The starting design is a 66-residue helical minibinder that lies against the protein component of ribonuclease P from Alphaproteobacteria, mainly through its first helix. All complexes described here are computer models, and every binding outcome is a prediction drawn from them.

Target sequence: MPARPPRLKQRREFQRVAAKGQRAARPGLVLQALPAPGQPLRVGFTTTKKLGNAVTRNRARRRLREAARLLLGDGRTAGFNLVLIGRDATATRDFETLLGDLRGALRQAGVSPAQRVAEPVR

Starting design: MARLRSLEELKEFLEEIAAMNEMDLAEWGAEAAETGSEEERREFREFIRNLGRQYRRLERQERRAQ

Along the binder's first helix, Glu9, Glu12 and Glu16 form salt bridges with target Arg23. Binder Glu12 also reaches target Arg87, and binder Glu15 pairs with target Lys50. Near the end of this helix, binder Met20 rests against target Phe14, Ala18 and Gln32, and binder Asn21 hydrogen-bonds to target Arg11 and Gln15. The binder's second and third helices supply Glu31, Glu40 and Glu43, which pair with target Arg11, Arg12 and Lys20, respectively. Each mutation below is made in the binder and judged against the working design, meaning the best one so far.

The mutation p.Phe47Val, in the third helix, is predicted to strengthen binding. Valine keeps the contact that phenylalanine makes with target Ala19. Elsewhere, binder Met1 and Ala19 gain backbone hydrogen bonds to target Ala19 and Thr46, respectively, and binder Met20 now touches target Val17. The smaller side chain may let the two proteins settle more closely together. This becomes the working design.

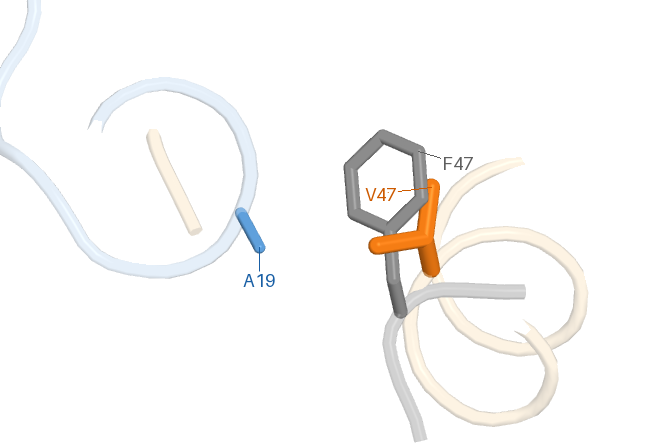
Close-up of p.Phe47Val beside target Ala19, with the old side chain in gray, the new one in orange and target residues in blue. In every panel, a dashed line is a polar contact in that particular model; the text goes by what most predictions agree on, which may be fewer bonds.

For p.Met23Val, the predicted effect is strongly negative. Methionine extends from the loop after the first helix to lie against target Arg11, whereas the valine design has no reliable modeled placement on the target. A short, branched side chain probably cannot span that distance and may also constrain the loop. Methionine stays.

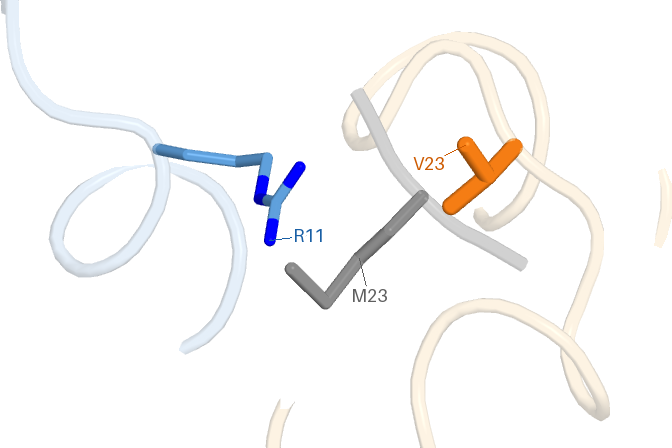
Close-up of p.Met23Val with target Arg11.

The design carrying p.Met20Gln is expected to be a much weaker binder. In the working design, this first-helix methionine nestles among target Phe14, Val17, Ala18, Gln32, Val83 and Ile85, a largely nonpolar patch. With glutamine, the arrangement of the complex becomes uncertain. The two side chains are similar in length, so the likely problem is the cost of burying a polar amide among hydrophobic groups.

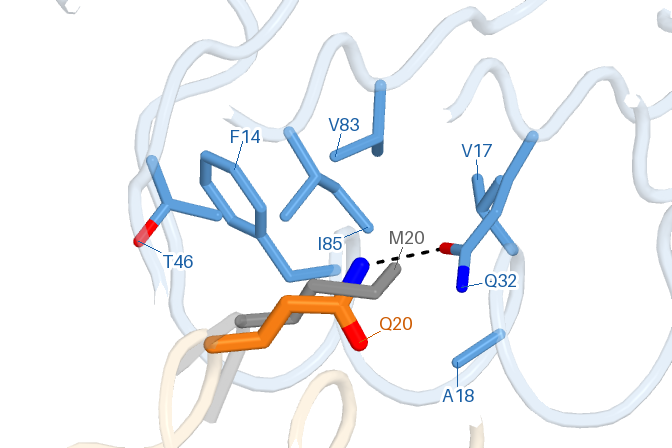
Close-up of p.Met20Gln among target Phe14, Val17, Ala18, Gln32, Thr46, Val83 and Ile85.

Also in the first helix, p.Phe13Leu is predicted to impair binding severely. The phenylalanine lies against target Arg23, and no dependable binding position emerges once it is replaced. Leucine preserves hydrophobicity but lacks the flat aromatic face that can pair favorably with arginine, which may be what this site needs.

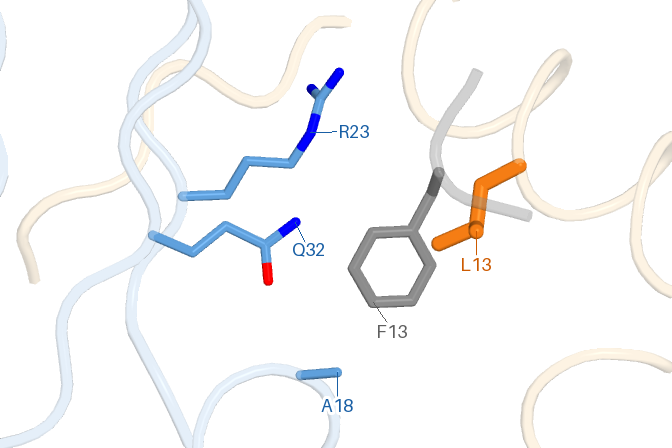
Close-up of p.Phe13Leu, laid onto the earlier design's pose, with target Ala18, Arg23 and Gln32.

A large loss of binding strength is predicted for p.Glu40Leu. This third-helix glutamate forms a salt bridge with target Arg12, and the leucine design does not settle convincingly on the target. Leucine can neither balance a charge nor accept a hydrogen bond, so it is probably a poor match for this polar stretch of target helix.

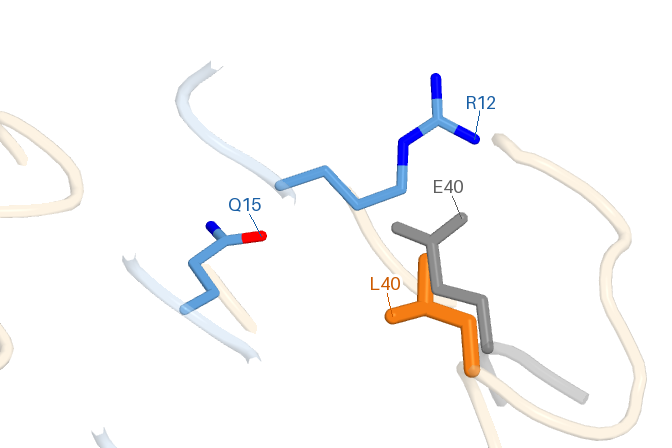
Close-up of p.Glu40Leu with target Arg12 and Gln15.

The mutation p.Ile48Val is predicted to weaken binding. Neither residue at this third-helix position makes a lasting contact with the target, yet binder Met20 loses its contact with target Val17. The effect is presumably indirect: removing one carbon may alter how the binder's helices pack and present their interface side chains. Isoleucine is retained.

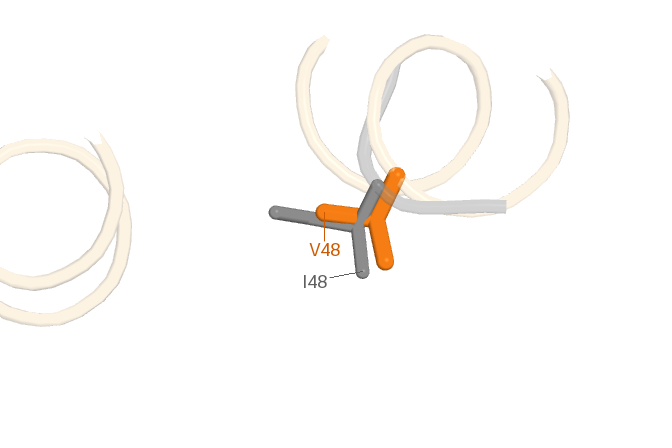
Close-up of p.Ile48Val, with no target residue near enough to be drawn.

At the binder's amino terminus, p.Met1Phe has a negative predicted effect. Methionine both touches target Ala19 and forms a backbone-to-backbone hydrogen bond with it. Phenylalanine keeps the touch but loses the bond, suggesting that the rigid ring shifts the end of the chain out of register with the target backbone.

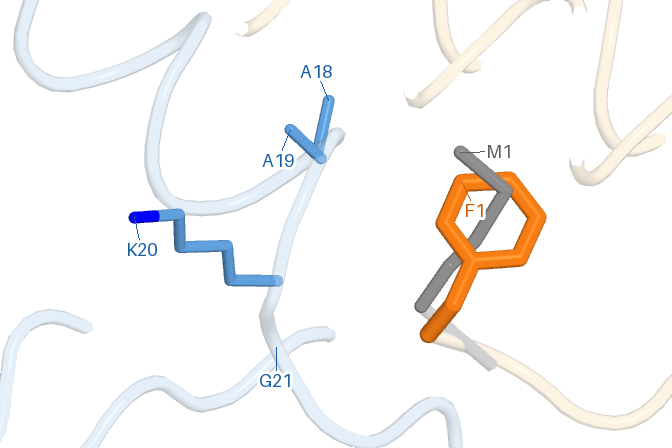
Close-up of p.Met1Phe with target Ala18, Ala19, Lys20 and Gly21.

Introducing p.Ala19Asp is predicted to weaken binding sharply. This first-helix alanine sits against target Thr46 and Thr48, close enough to make a backbone hydrogen bond with Thr46. The aspartate design cannot be placed with any certainty. Although the target is rich in positive charge, this snug spot seems to have no room for a larger group that needs water or a polar partner.

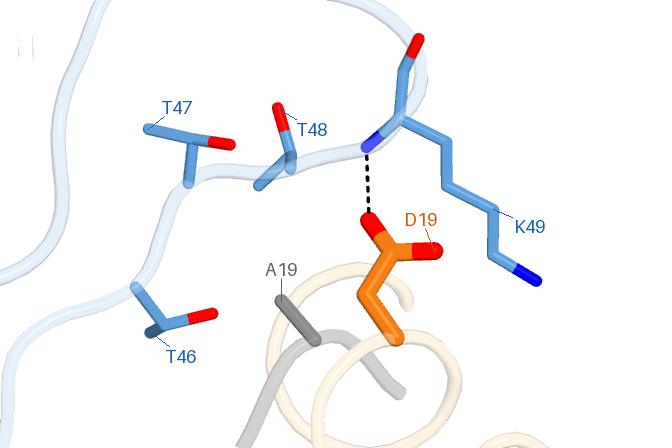
Close-up of p.Ala19Asp with target Thr46, Thr47, Thr48 and Lys49.

With p.Glu12Trp, the design is expected to be a far weaker binder. The glutamate bridges target Arg23 and Arg87 from the first helix, and its replacement leaves the binding mode unresolved. Tryptophan can stack on arginine in other settings, but here it apparently cannot stand in for a negative charge shared between two positive ones.

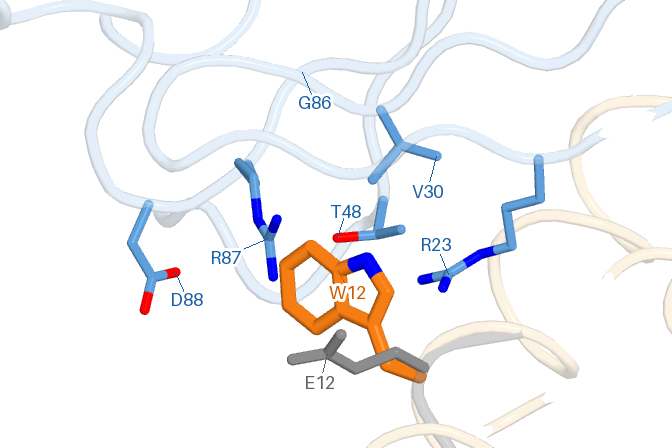
Close-up of p.Glu12Trp, laid onto the earlier design's pose, with target Arg23, Val30, Thr48, Gly86, Arg87 and Asp88.

One helical turn earlier, p.Glu9Lys is predicted to impair binding greatly. The glutamate belongs to the acidic cluster around target Arg23, and the lysine design yields no trustworthy complex. Reversing the charge removes a salt bridge and would put a positive group beside the arginine; either change could account for the result.

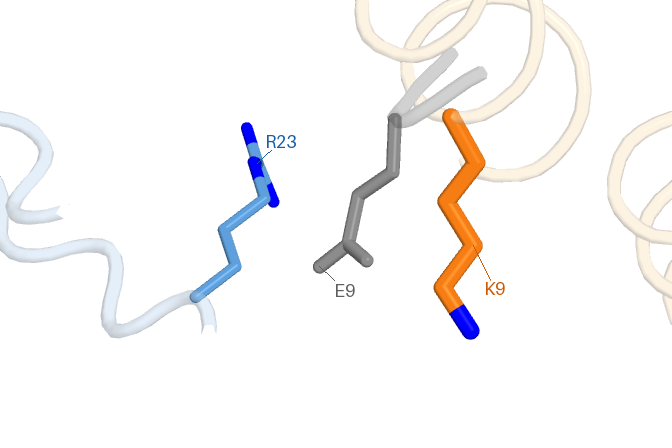
Close-up of p.Glu9Lys, laid onto the earlier design's pose, with target Arg23.

The predicted effect of p.Glu15Met is markedly negative. This first-helix glutamate lies along target Thr48 and Lys50 and forms a salt bridge with the lysine. With methionine, the binder's position is poorly defined. Methionine could offer similar nonpolar contact, so the missing charge is the more likely cause. The working design is unchanged.

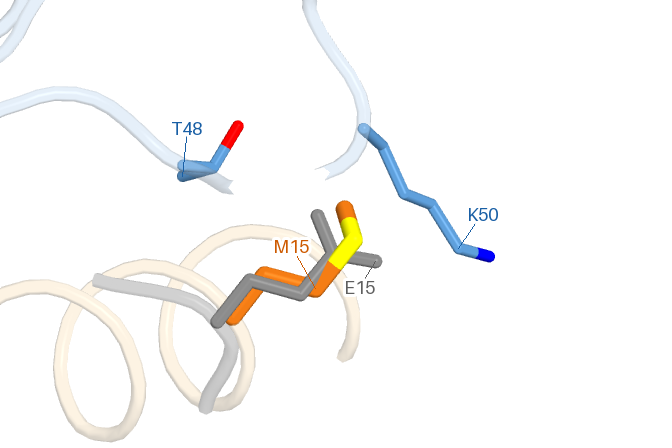
Close-up of p.Glu15Met with target Thr48 and Lys50.

The design with p.Lys11Tyr is expected to be a weaker binder. In the first helix, binder Lys11 sits close to target Lys50, a pairing of like charges that tyrosine would remove, yet the resulting model gives no secure placement. The contacts do not explain this outcome. Lysine may instead help the binder's own helix, and it is kept.

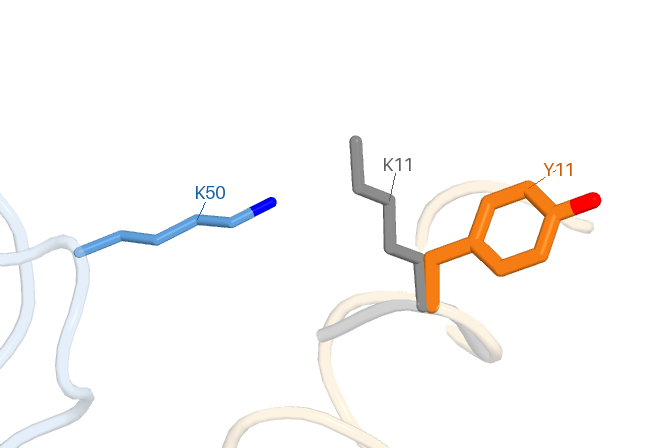
Close-up of p.Lys11Tyr with target Lys50.

In the second helix, p.Glu31Lys is predicted to improve binding. The salt bridge with target Arg11 gives way to two positive charges near each other, which in itself would be unfavorable. Elsewhere, however, binder Phe13 gains a contact with target Gln32, and binder Asn21 gains a hydrogen bond to target Gln15. A small shift in the overall fit may outweigh the lost charge pair, though the local contacts do not show why. The mutation joins p.Phe47Val in the working design.

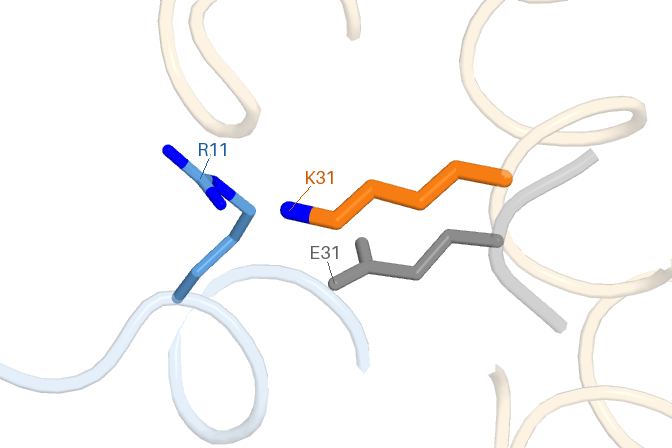
Close-up of p.Glu31Lys with target Arg11.

The mutation p.Glu22Gly is predicted to weaken binding substantially. From the loop after the first helix, the glutamate forms a salt bridge with target Arg11; the glycine design finds no clear resting place on the target. Glycine removes the charge and also frees the backbone, so lost attraction and a looser loop are both plausible causes.

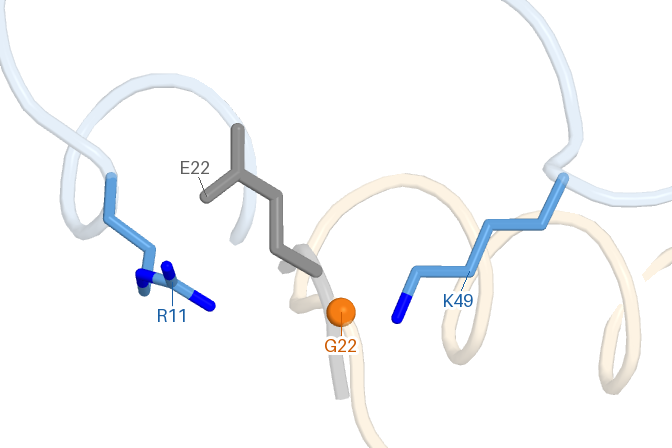
Close-up of p.Glu22Gly with target Arg11 and Lys49.

For p.Glu12Lys, the prediction is a much weaker binder. Lysine replaces the glutamate that pairs with target Arg23 and Arg87, and the modeled complex is no longer reliable. Both a bulky neutral residue and a positive one fare poorly here, which points to the negative charge as the feature that matters. Glutamate remains.

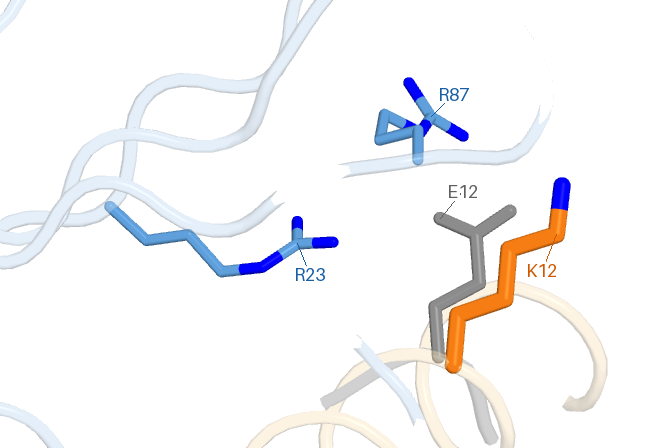
Close-up of p.Glu12Lys with target Arg23 and Arg87.

At the end of the first helix, p.Asn21Leu is predicted to strengthen binding greatly. Asparagine touches target Gln15 and hydrogen-bonds to both it and target Arg11. Leucine gives up those bonds but lies against target Phe14 as well as Gln15. Meanwhile, binder Glu40 gains a hydrogen bond to target Gln15, and binder Glu43 gains a salt bridge with target Lys20. Leucine probably extends the hydrophobic contact made by neighboring binder Met20, while target Gln15 finds another polar partner. The mutation is carried into the working design.

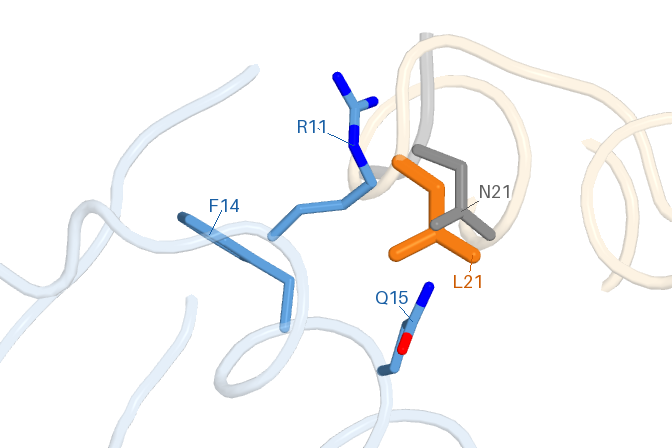
Close-up of p.Asn21Leu with target Arg11, Phe14 and Gln15.

The mutation p.Met1Trp has a strongly negative predicted effect. In place of methionine's backbone-to-backbone bond with target Ala19, tryptophan makes a different hydrogen bond to that backbone and leans on target Ala19 and Lys20. However, binder Ala2 loses its backbone bond to target Gly21, binder Glu12 its salt bridge with target Arg23, and binder Phe13 its contact with target Gln32. As with phenylalanine, a large ring appears to displace the terminus, here disturbing the first helix too.

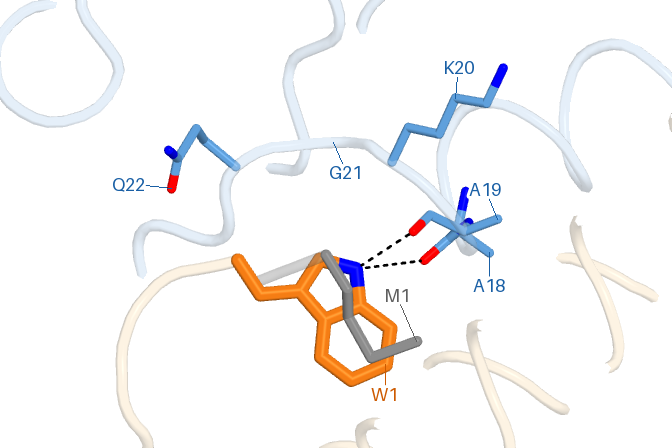
Close-up of p.Met1Trp with target Ala18, Ala19, Lys20, Gly21 and Gln22.

The best design overall combines p.Phe47Val, p.Glu31Lys and p.Asn21Leu. It is expected to be a much stronger binder than the starting design, and its interface is modeled with confidence.

Final design: MARLRSLEELKEFLEEIAAMLEMDLAEWGAKAAETGSEEERREFREVIRNLGRQYRRLERQERRAQ

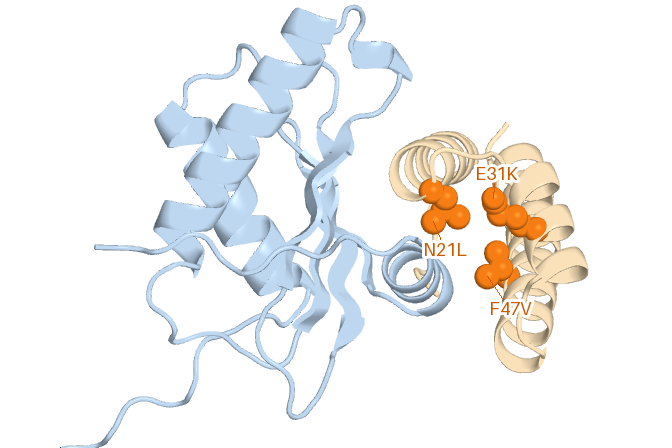
The whole final complex, with the target in pale blue, the binder in pale orange and the side chains that differ from the start as orange spheres.

Against this target, the predictions favor a hydrophobic center flanked by well-placed acidic residues. At the center, binder Met20 covers the patch around target Phe14, Val17, Val83 and Ile85, Leu21 adds nonpolar contact beside it, and a small Ala19 fits against target Thr46 and Thr48. Around this, they favor glutamate at binder positions 9 and 12 for target Arg23 and Arg87, at 15 for target Lys50, at 22 in the loop near target Arg11, and at 40 beside target Arg12 and Gln15. Binder Glu16 and Glu43 also form salt bridges but remain untested. Target Arg23 is best met by an aromatic ring at binder position 13, and target Arg11 by the long Met23, while valine is preferred to phenylalanine at 47.

The predictions disfavor polar or charged replacements in the center, removal of the glutamates at 9, 12, 15, 22 and 40, aromatic bulk at the amino terminus, and trimming of binder Ile48, even though it lies off the interface. Charge matching alone is an incomplete guide: lysine is favored at binder positions 11 and 31 over the alternatives compared, despite positive neighbors on the target, so each mutation is best judged by its predicted effect on the whole interface.